# A nanobody against the ribosomal silencing factor RsfS

A tryptophan on a β-strand was the landmark of this site, its broad indole ring lying among greasy and acidic side chains. It belonged to the target, ribosomal silencing factor RsfS from an Omnitrophica bacterium, and the binder was a 126-residue nanobody. All structures and binding effects were predicted from modelled interfaces, and none was measured.

Target: MLPKKIATTIRELAEDKKAEDVLILDVKKQSSFAHYFIITHGNTERHVTAIAENIASEMKKKGEPAWQVEGLRESKWVLLDFGSVVVHVFLKDIREFYALERLWGDAKRI

Starting nanobody: QVQLVESGGGLVQAGGSLRLSCAASGRTISIALMGWFRQAQGKEREFVATILVSNGNLYYTNSVKGRFTISRDDATNTVYLQMNSLKPEDTAIYYCAANRVPSSFDPRSESEYKYWGQGTQVTVSS

The predicted pose of the binder on its target:
């Protein structure tokens, strides 16, 4: 699948589990490793787990398994690395504390 | 999949300076914490300094405040520790540490770091 299609498919999968404030950043000009970052949050650790596991499971069924998944045990900040697309699923307070989207504030939102 | 390589350690006289470097390689996208710990002979490893990459916030242990400065080169994913006014008590192995997905509000905690370098020796003679 093309990177943009991967990113928009992952947004849909996140929304299916009621992920909040799903943000897609176009980082092609800022990153040599990825084209898109996806940033979202859940309200509880179980909600974060549900979002992250749905994304991982459904993308695997579509032939695009994650290269790496980190942080799933605690589900306070889960990183799903699909190569061209990197997904961050936060617990809300962790998202606000680390403010990852501020680092990429110049990237276009889609 | 993140590798950390420290350099810049060595022997220096008290009052002197050293600059440590830590280069991150591999899949370095989204590193959120990068910093330094140290372990003196016979002691537990202790926090020295860290930077929150996303917002630039800096954290130091009290004994190094005003003497050590942590900084980061965004272009090279390299973190530096400038160590000035060195004391014999600063003698230790210095470890670079990083994580992509920390899980707490305490970036000084060793448990927040998943990737570690092999360490570089700093020896401060009187």
């Amino acid at each position: 699948m093309l990177p943009k299609k991967i990113a928009t498919t992952i947004r849909e999968l996140a929304e299916d589990k009621k992920a909040e404030d799903v943000l897609i950043l176009d980082v092609k000009k800022q990153s040599s490793f990825a084209h898109y970052f996806i940033i979202t949050h859940g309200n509880t650790e179980r909600h974060v787990t549900a979002i992250a596991e749905n994304i991982a499971s459904e993308m695997k069924k579509k032939g695009e398994p994650a290269w790496q998944v980190e942080g799933l045990r605690e589900s306070k900040w889960v990183l799903l690395d699909f190569g061209s697309v990197v997904v961050h699923v936060f617990l809300k307070d962790i998202r606000e504390f680390y403010a990852l989207e501020r680092l990429w504030g110049d990237a276009k939102r889609i | 999949q993140v590798q950390l390589v420290e350099s810049g350690g060595g022997l220096v006289q008290a009052g002197g300076s050293l600059r440590l470097s830590c280069a991150a390689s591999g899949r370095t996208i989204s590193i959120a914490l990068m910093g330094w710990f140290r372990q003196a002979q016979g002691k537990e490893r202790e926090f020295v300094a860290t930077i929150l990459v996303s917002n630039g916030n800096l954290y130091y242990t009290n004994s190094v405040k005003g003497r050590f400065t942590i900084s980061r080169d965004d272009a090279t994913n390299t973190v530096y520790l400038q160590m000035n006014s060195l004391k014999p008590e600063d003698t230790a192995i210095y470890y670079c540490a990083a994580n992509r997905v920390p899980s707490s509000f305490d970036p000084r905690s060793e448990s927040e770091y998943k990737y570690w370098g092999q360490g570089t020796q700093v020896t401060v003679s009187s």

Numbering ran sequentially along each chain, without an antibody scheme. Each round made swaps in the template, the best nanobody up to that point.

## Round 1: p.Leu52Phe and p.Phe105Val

According to the prediction, this variant bound about as well as the template, which was kept. In CDR2, Phe52 lay against the target's Phe97 and Tyr98, as leucine had. In CDR3, the small Val105 kept target Phe97 but lost Asp93 and Ile94. The helical patch seemed to accept different hydrophobic shapes, although a gain and a loss might have cancelled.

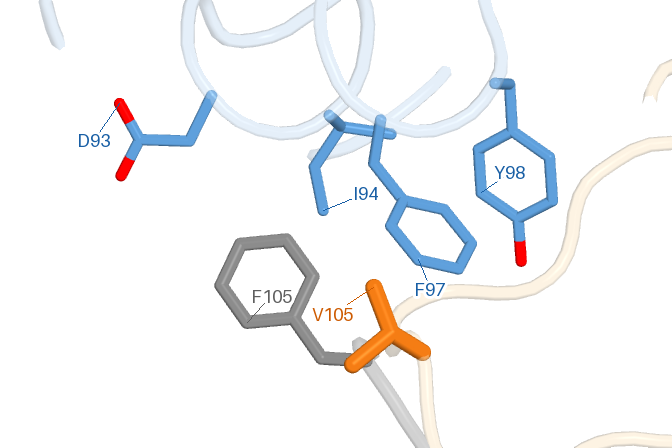
The p.Phe105Val swap near Asp93, Ile94, Phe97 and Tyr98, with the old side chain gray, the new one orange and target residues blue. Each close-up shows one of several predicted models, with close polar atoms joined by dashes; the text goes by what most predictions agree on, which may be fewer bonds.

## Round 2: p.Arg27Lys

Carrying this swap, the nanobody was expected to attach far less firmly. Arg27 of CDR1 had formed a salt bridge with the target's Asp81 and a hydrogen bond to its Gly83 backbone; the lysine variant could not be placed reliably. Charge alone was apparently insufficient, perhaps because arginine's longer, flat guanidinium group can serve several acceptors at once.

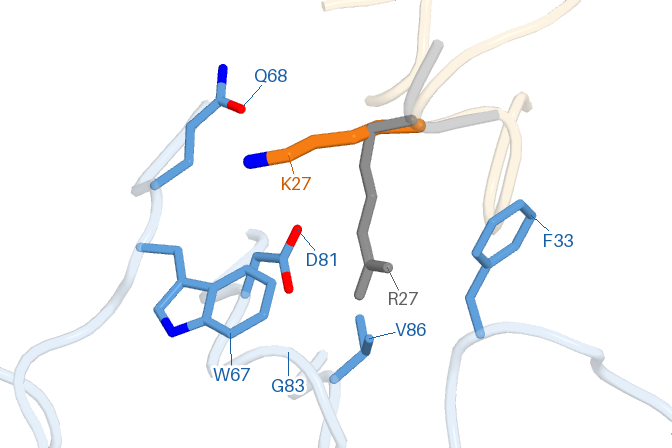
The p.Arg27Lys swap near target Phe33, Asp81 and Gly83.

## Round 3: p.Ala32Ile, p.Ser54Met and p.Ser104Leu

Of template and variant, the template was by far the better predicted binder. Its Ala32 (CDR1) had rested on the target's Trp77, while Ser54 (CDR2) and the backbone of Ser104 (CDR3) had hydrogen-bonded to target Tyr98. The variant had no dependable pose. The larger side chains may have crowded the interface, but none could be blamed individually.

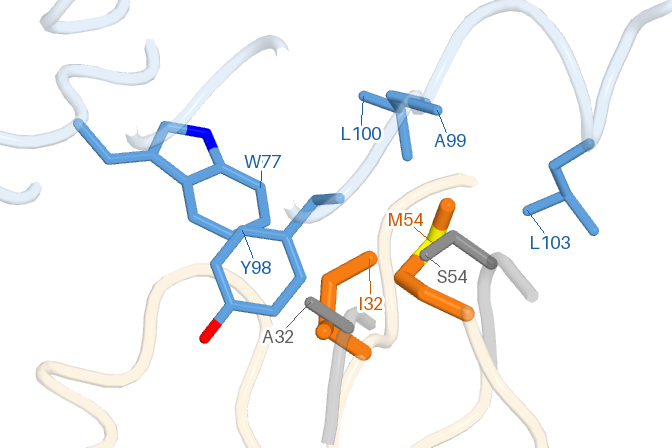
The p.Ser54Met and p.Ala32Ile swaps near target Trp77, Tyr98 and Leu100.

## Round 4: p.Val53Gly and p.Ser103Asn

The predicted change in binding was a decrease. Val53 of CDR2 had only grazed the target's Leu103, and the nanobody's Ser103, in CDR3, had hydrogen-bonded to target Glu74 and leaned on Lys76. Glycine may have loosened its loop, or asparagine fitted poorly; the variant's pose was too uncertain to tell.

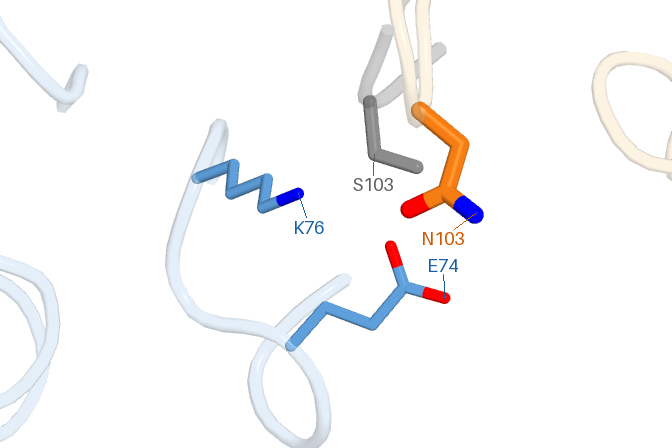
The p.Ser103Asn swap, overlaid on the template's pose, near target Glu74 and Lys76.

## Round 5: p.Ser54Phe and p.Tyr115Lys

The prediction put this variant level with the template, which stayed. Phe54 gave up serine's hydrogen bond to the target's Tyr98 backbone, but spread across its Trp77, Leu100, Leu103 and Trp104 and made a backbone bond with Leu103. In CDR3, Lys115 lost tyrosine's hydrogen bond to target Glu70. New hydrophobic contact may simply have offset the polar losses.

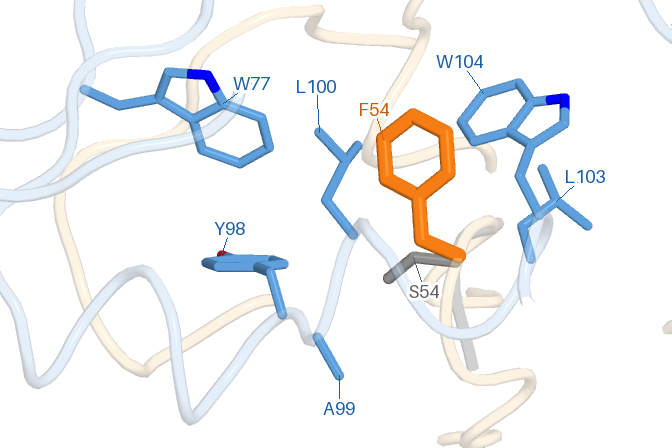
The p.Ser54Phe swap near target Trp77, Leu100, Leu103 and Trp104.

## Round 6: p.Ile29Val, p.Ser103Thr and p.Tyr115Ile

With these swaps, the nanobody was predicted to attach more firmly, and it became the template. The shorter Val29 of CDR1 met the target's Phe33 and Val86, where isoleucine had met Phe33 and Phe37. Thr103 stayed against target Lys76 without serine's bond to Glu74, and Ile115 found no lasting partner. The nanobody's Arg100 also released target Gln68. These hydrogen bonds thus looked dispensable, although no single swap could take the credit.

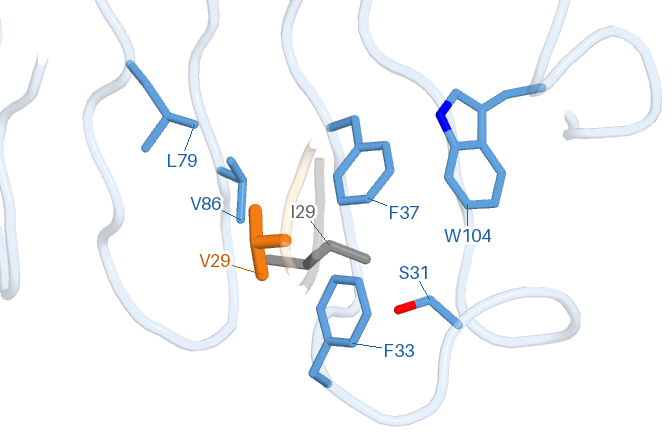
The p.Ile29Val swap near target Phe33, Phe37 and Val86.

## Round 7: p.Asn55Tyr and p.Thr103Lys

Between this variant and the template, the prediction favored the template. Position 55 in CDR2 moved from the target's Arg102 to its Trp104. Lys103 left target Lys76 to lie along Trp77 and Leu79, hydrogen-bonding to the Trp77 backbone. The whole nanobody sat differently, so the new contacts probably came at the expense of a better arrangement.

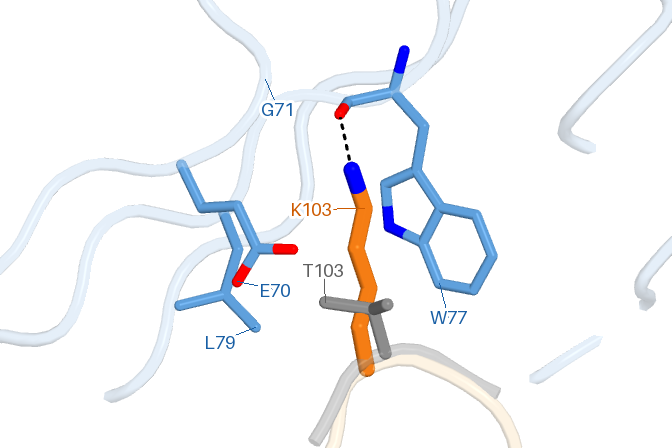
The p.Thr103Lys swap, with the template overlaid on the new pose, near target Trp77 and Leu79.

## Round 8: p.Pro102Phe, p.Ser104Leu and p.Phe105Val

The computed effect on binding was a large decrease, with no trustworthy pose. All these swaps fell in the stretch of CDR3 that had faced the target's Trp77 and the helix bearing Ile94, Phe97 and Tyr98. Val105 had been tolerated in round 1, so suspicion fell more on the added bulk at 102 and 104.

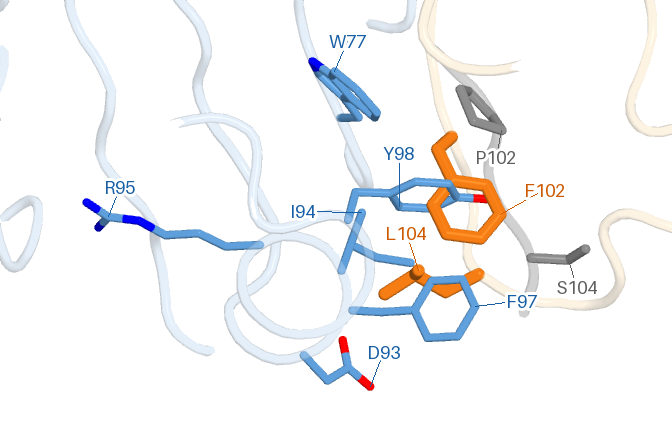
The p.Pro102Phe and p.Ser104Leu swaps, overlaid on the template's pose, near target Trp77, Phe97 and Tyr98.

## Round 9: p.Asn55Ser and p.Phe105Leu

According to the prediction, this variant bound better, and both swaps were carried forward. Ser55 only brushed the target's Arg102, on which asparagine had rested. Leu105 retained target Phe97 but not Asp93 or Ile94, and the nanobody's Ser54 lost its bond to the target's Tyr98 backbone. These thinner contacts did not explain the gain.

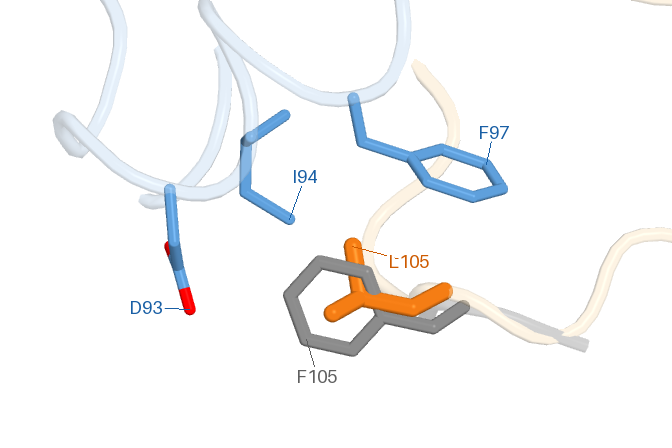
The p.Phe105Leu swap near target Asp93, Ile94 and Phe97.

## Round 10: p.Val53Phe and p.Arg100Ser

Bearing this pair, the nanobody was expected to hold more firmly, and it replaced the template. Phe53 settled against the target's Leu103, which valine had scarcely reached. Ser100, in CDR3, surrendered arginine's salt bridge with target Glu70 and its contact with Leu79. CDR1 adjusted: Val29 gained target Leu79, and Ser30 traded a hydrogen bond to His88 for contact with Trp77. The added ring, the vacated space or both may have improved the fit.

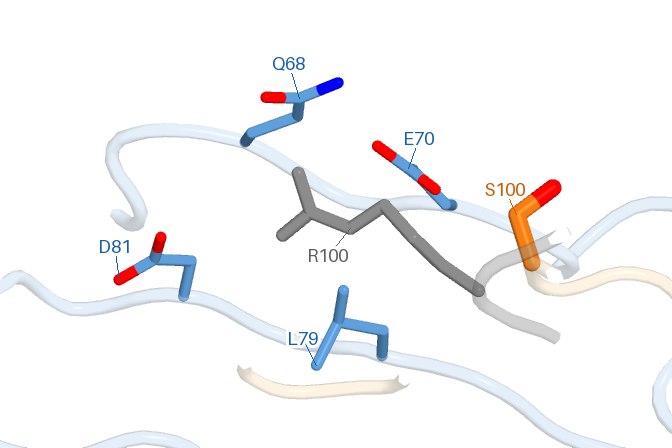
The p.Arg100Ser swap near target Glu70 and Leu79.

## Round 11: p.Pro102Lys

Of the two designs, the better predicted binder was the variant, which became the template. Lys102 lay against the target's Glu74, as proline by then did, and the nanobody's Asn99 gained contact with target Tyr98. No salt bridge appeared, but a positive charge near glutamate, or a less constrained CDR3, could have helped.

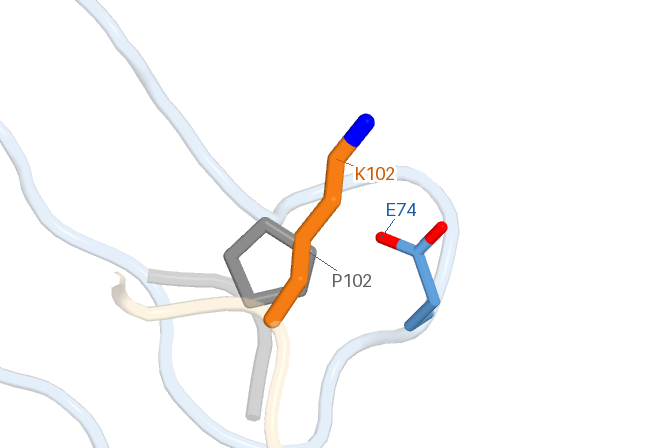
The p.Pro102Lys swap beside target Glu74.

## Round 12: p.Arg27Ser and p.Leu33Val

Predicted binding fell sharply with these CDR1 swaps, and no convincing pose remained. Arg27 had by now engaged the target's Phe33 as well as Asp81 and Gly83, a span beyond serine's reach. The nanobody's Leu33 had hardly met target Tyr98, making the missing arginine the likelier cause.

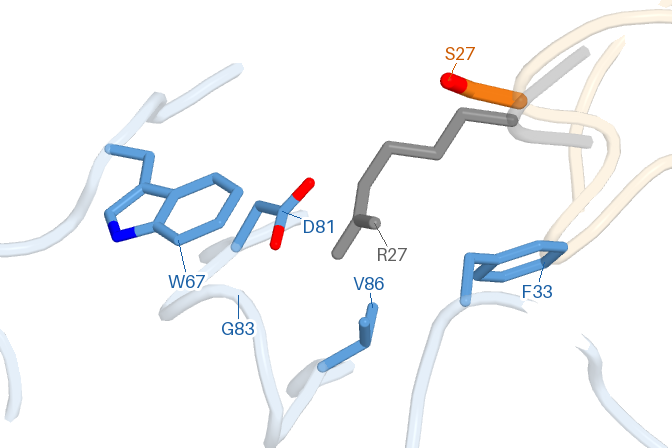
The p.Arg27Ser swap, overlaid on the template's pose, near target Phe33, Asp81 and Gly83.

## Round 13: p.Asn57Gly and p.Lys102Pro

The prediction had this variant binding worse than the template. Position 57 in CDR2 made no lasting contact as either residue. Pro102 still touched the target's Glu74, but the nanobody's Asn99 lost target Tyr98. This mirrored round 11 and pointed to the loss of lysine, though glycine may have contributed.

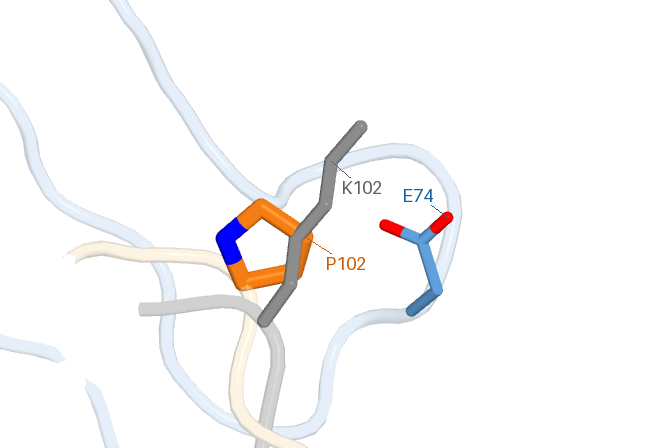
The p.Lys102Pro swap beside target Glu74.

## Round 14: p.Ser30Thr and p.Glu112Ile

Carrying these swaps, the nanobody was predicted to attach much less firmly, and its placement was uncertain. Ser30 had sat against the target's Trp77, where an extra methyl group might not fit. Glu112 of CDR3 had hydrogen-bonded to target Tyr98, which an isoleucine side chain cannot do. Either swap could have been responsible.

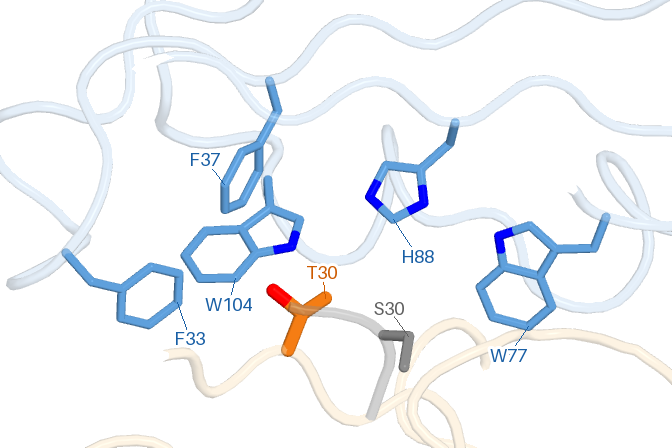
The p.Ser30Thr swap, overlaid on the template's pose, near target Trp77 and His88.

## Round 15: p.Ser100Arg

Of template and variant, the template was expected to bind far better. Ser100 had only skimmed the target's Trp77, yet restoring arginine left no reliable pose. Earlier templates had accommodated arginine here, so the interface had probably rearranged since, perhaps with Val29 taking its place on target Leu79.

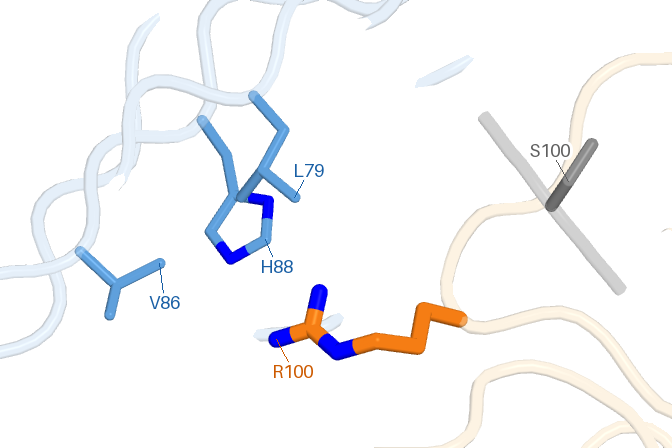
The p.Ser100Arg swap, overlaid on the template's pose, near target Leu79, Val86 and His88.

## Round 16: p.Arg27Leu and p.Ile31Phe

The predicted change was a large loss of binding, without a credible pose. Leu27 could supply neither arginine's salt bridge with the target's Asp81 nor its hydrogen bonds to the Phe33 and Gly83 backbones. Phe31 added bulk in CDR1 where isoleucine had just grazed target Leu103, and its share was unresolved.

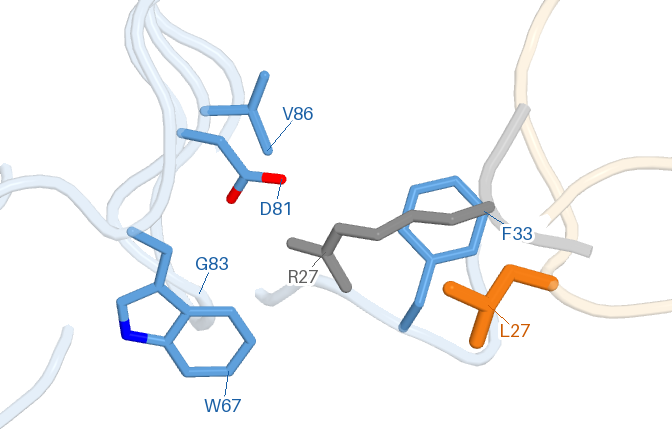
The p.Arg27Leu swap, overlaid on the template's pose, near target Phe33, Asp81 and Gly83.

## The resulting design

The best design was that of round 11, predicted to bind far better than the start, with a confidently modelled interface. It carried p.Ile29Val, p.Val53Phe, p.Asn55Ser, p.Arg100Ser, p.Pro102Lys, p.Ser103Thr, p.Phe105Leu and p.Tyr115Ile.

Final nanobody: QVQLVESGGGLVQAGGSLRLSCAASGRTVSIALMGWFRQAQGKEREFVATILFSSGNLYYTNSVKGRFTISRDDATNTVYLQMNSLKPEDTAIYYCAANSVKTSLDPRSESEYKIWGQGTQVTVSS

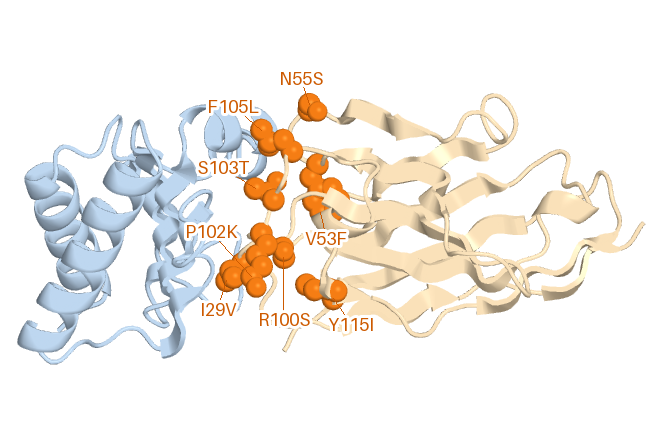
The final complex, with the target pale blue, the nanobody pale orange and side chains that differ from the start as orange spheres.

## What the target wanted

The predictions favored arginine at nanobody position 27, anchored on the target's Asp81 and nearby backbone; even lysine was no substitute. Around it they favored a largely hydrophobic fit: Val29 on the target's Phe33, Leu79 and Val86, Ser30 and Val101 on its Trp77, Leu52 and Leu105 on its Phe97, and Phe53 on its Leu103. Lysine was preferred to proline at 102, beside target Glu74, and the best design retained Glu112 as a hydrogen-bond partner for target Tyr98.

The predictions argued against replacing Arg27 or returning arginine to position 100 once the interface had shifted. More tentatively, since those swaps came in groups, they discouraged enlarging the nanobody's Ser30, Ala32 or Ser104. Polar bonds to the target's Gln68 and Glu70 appeared expendable.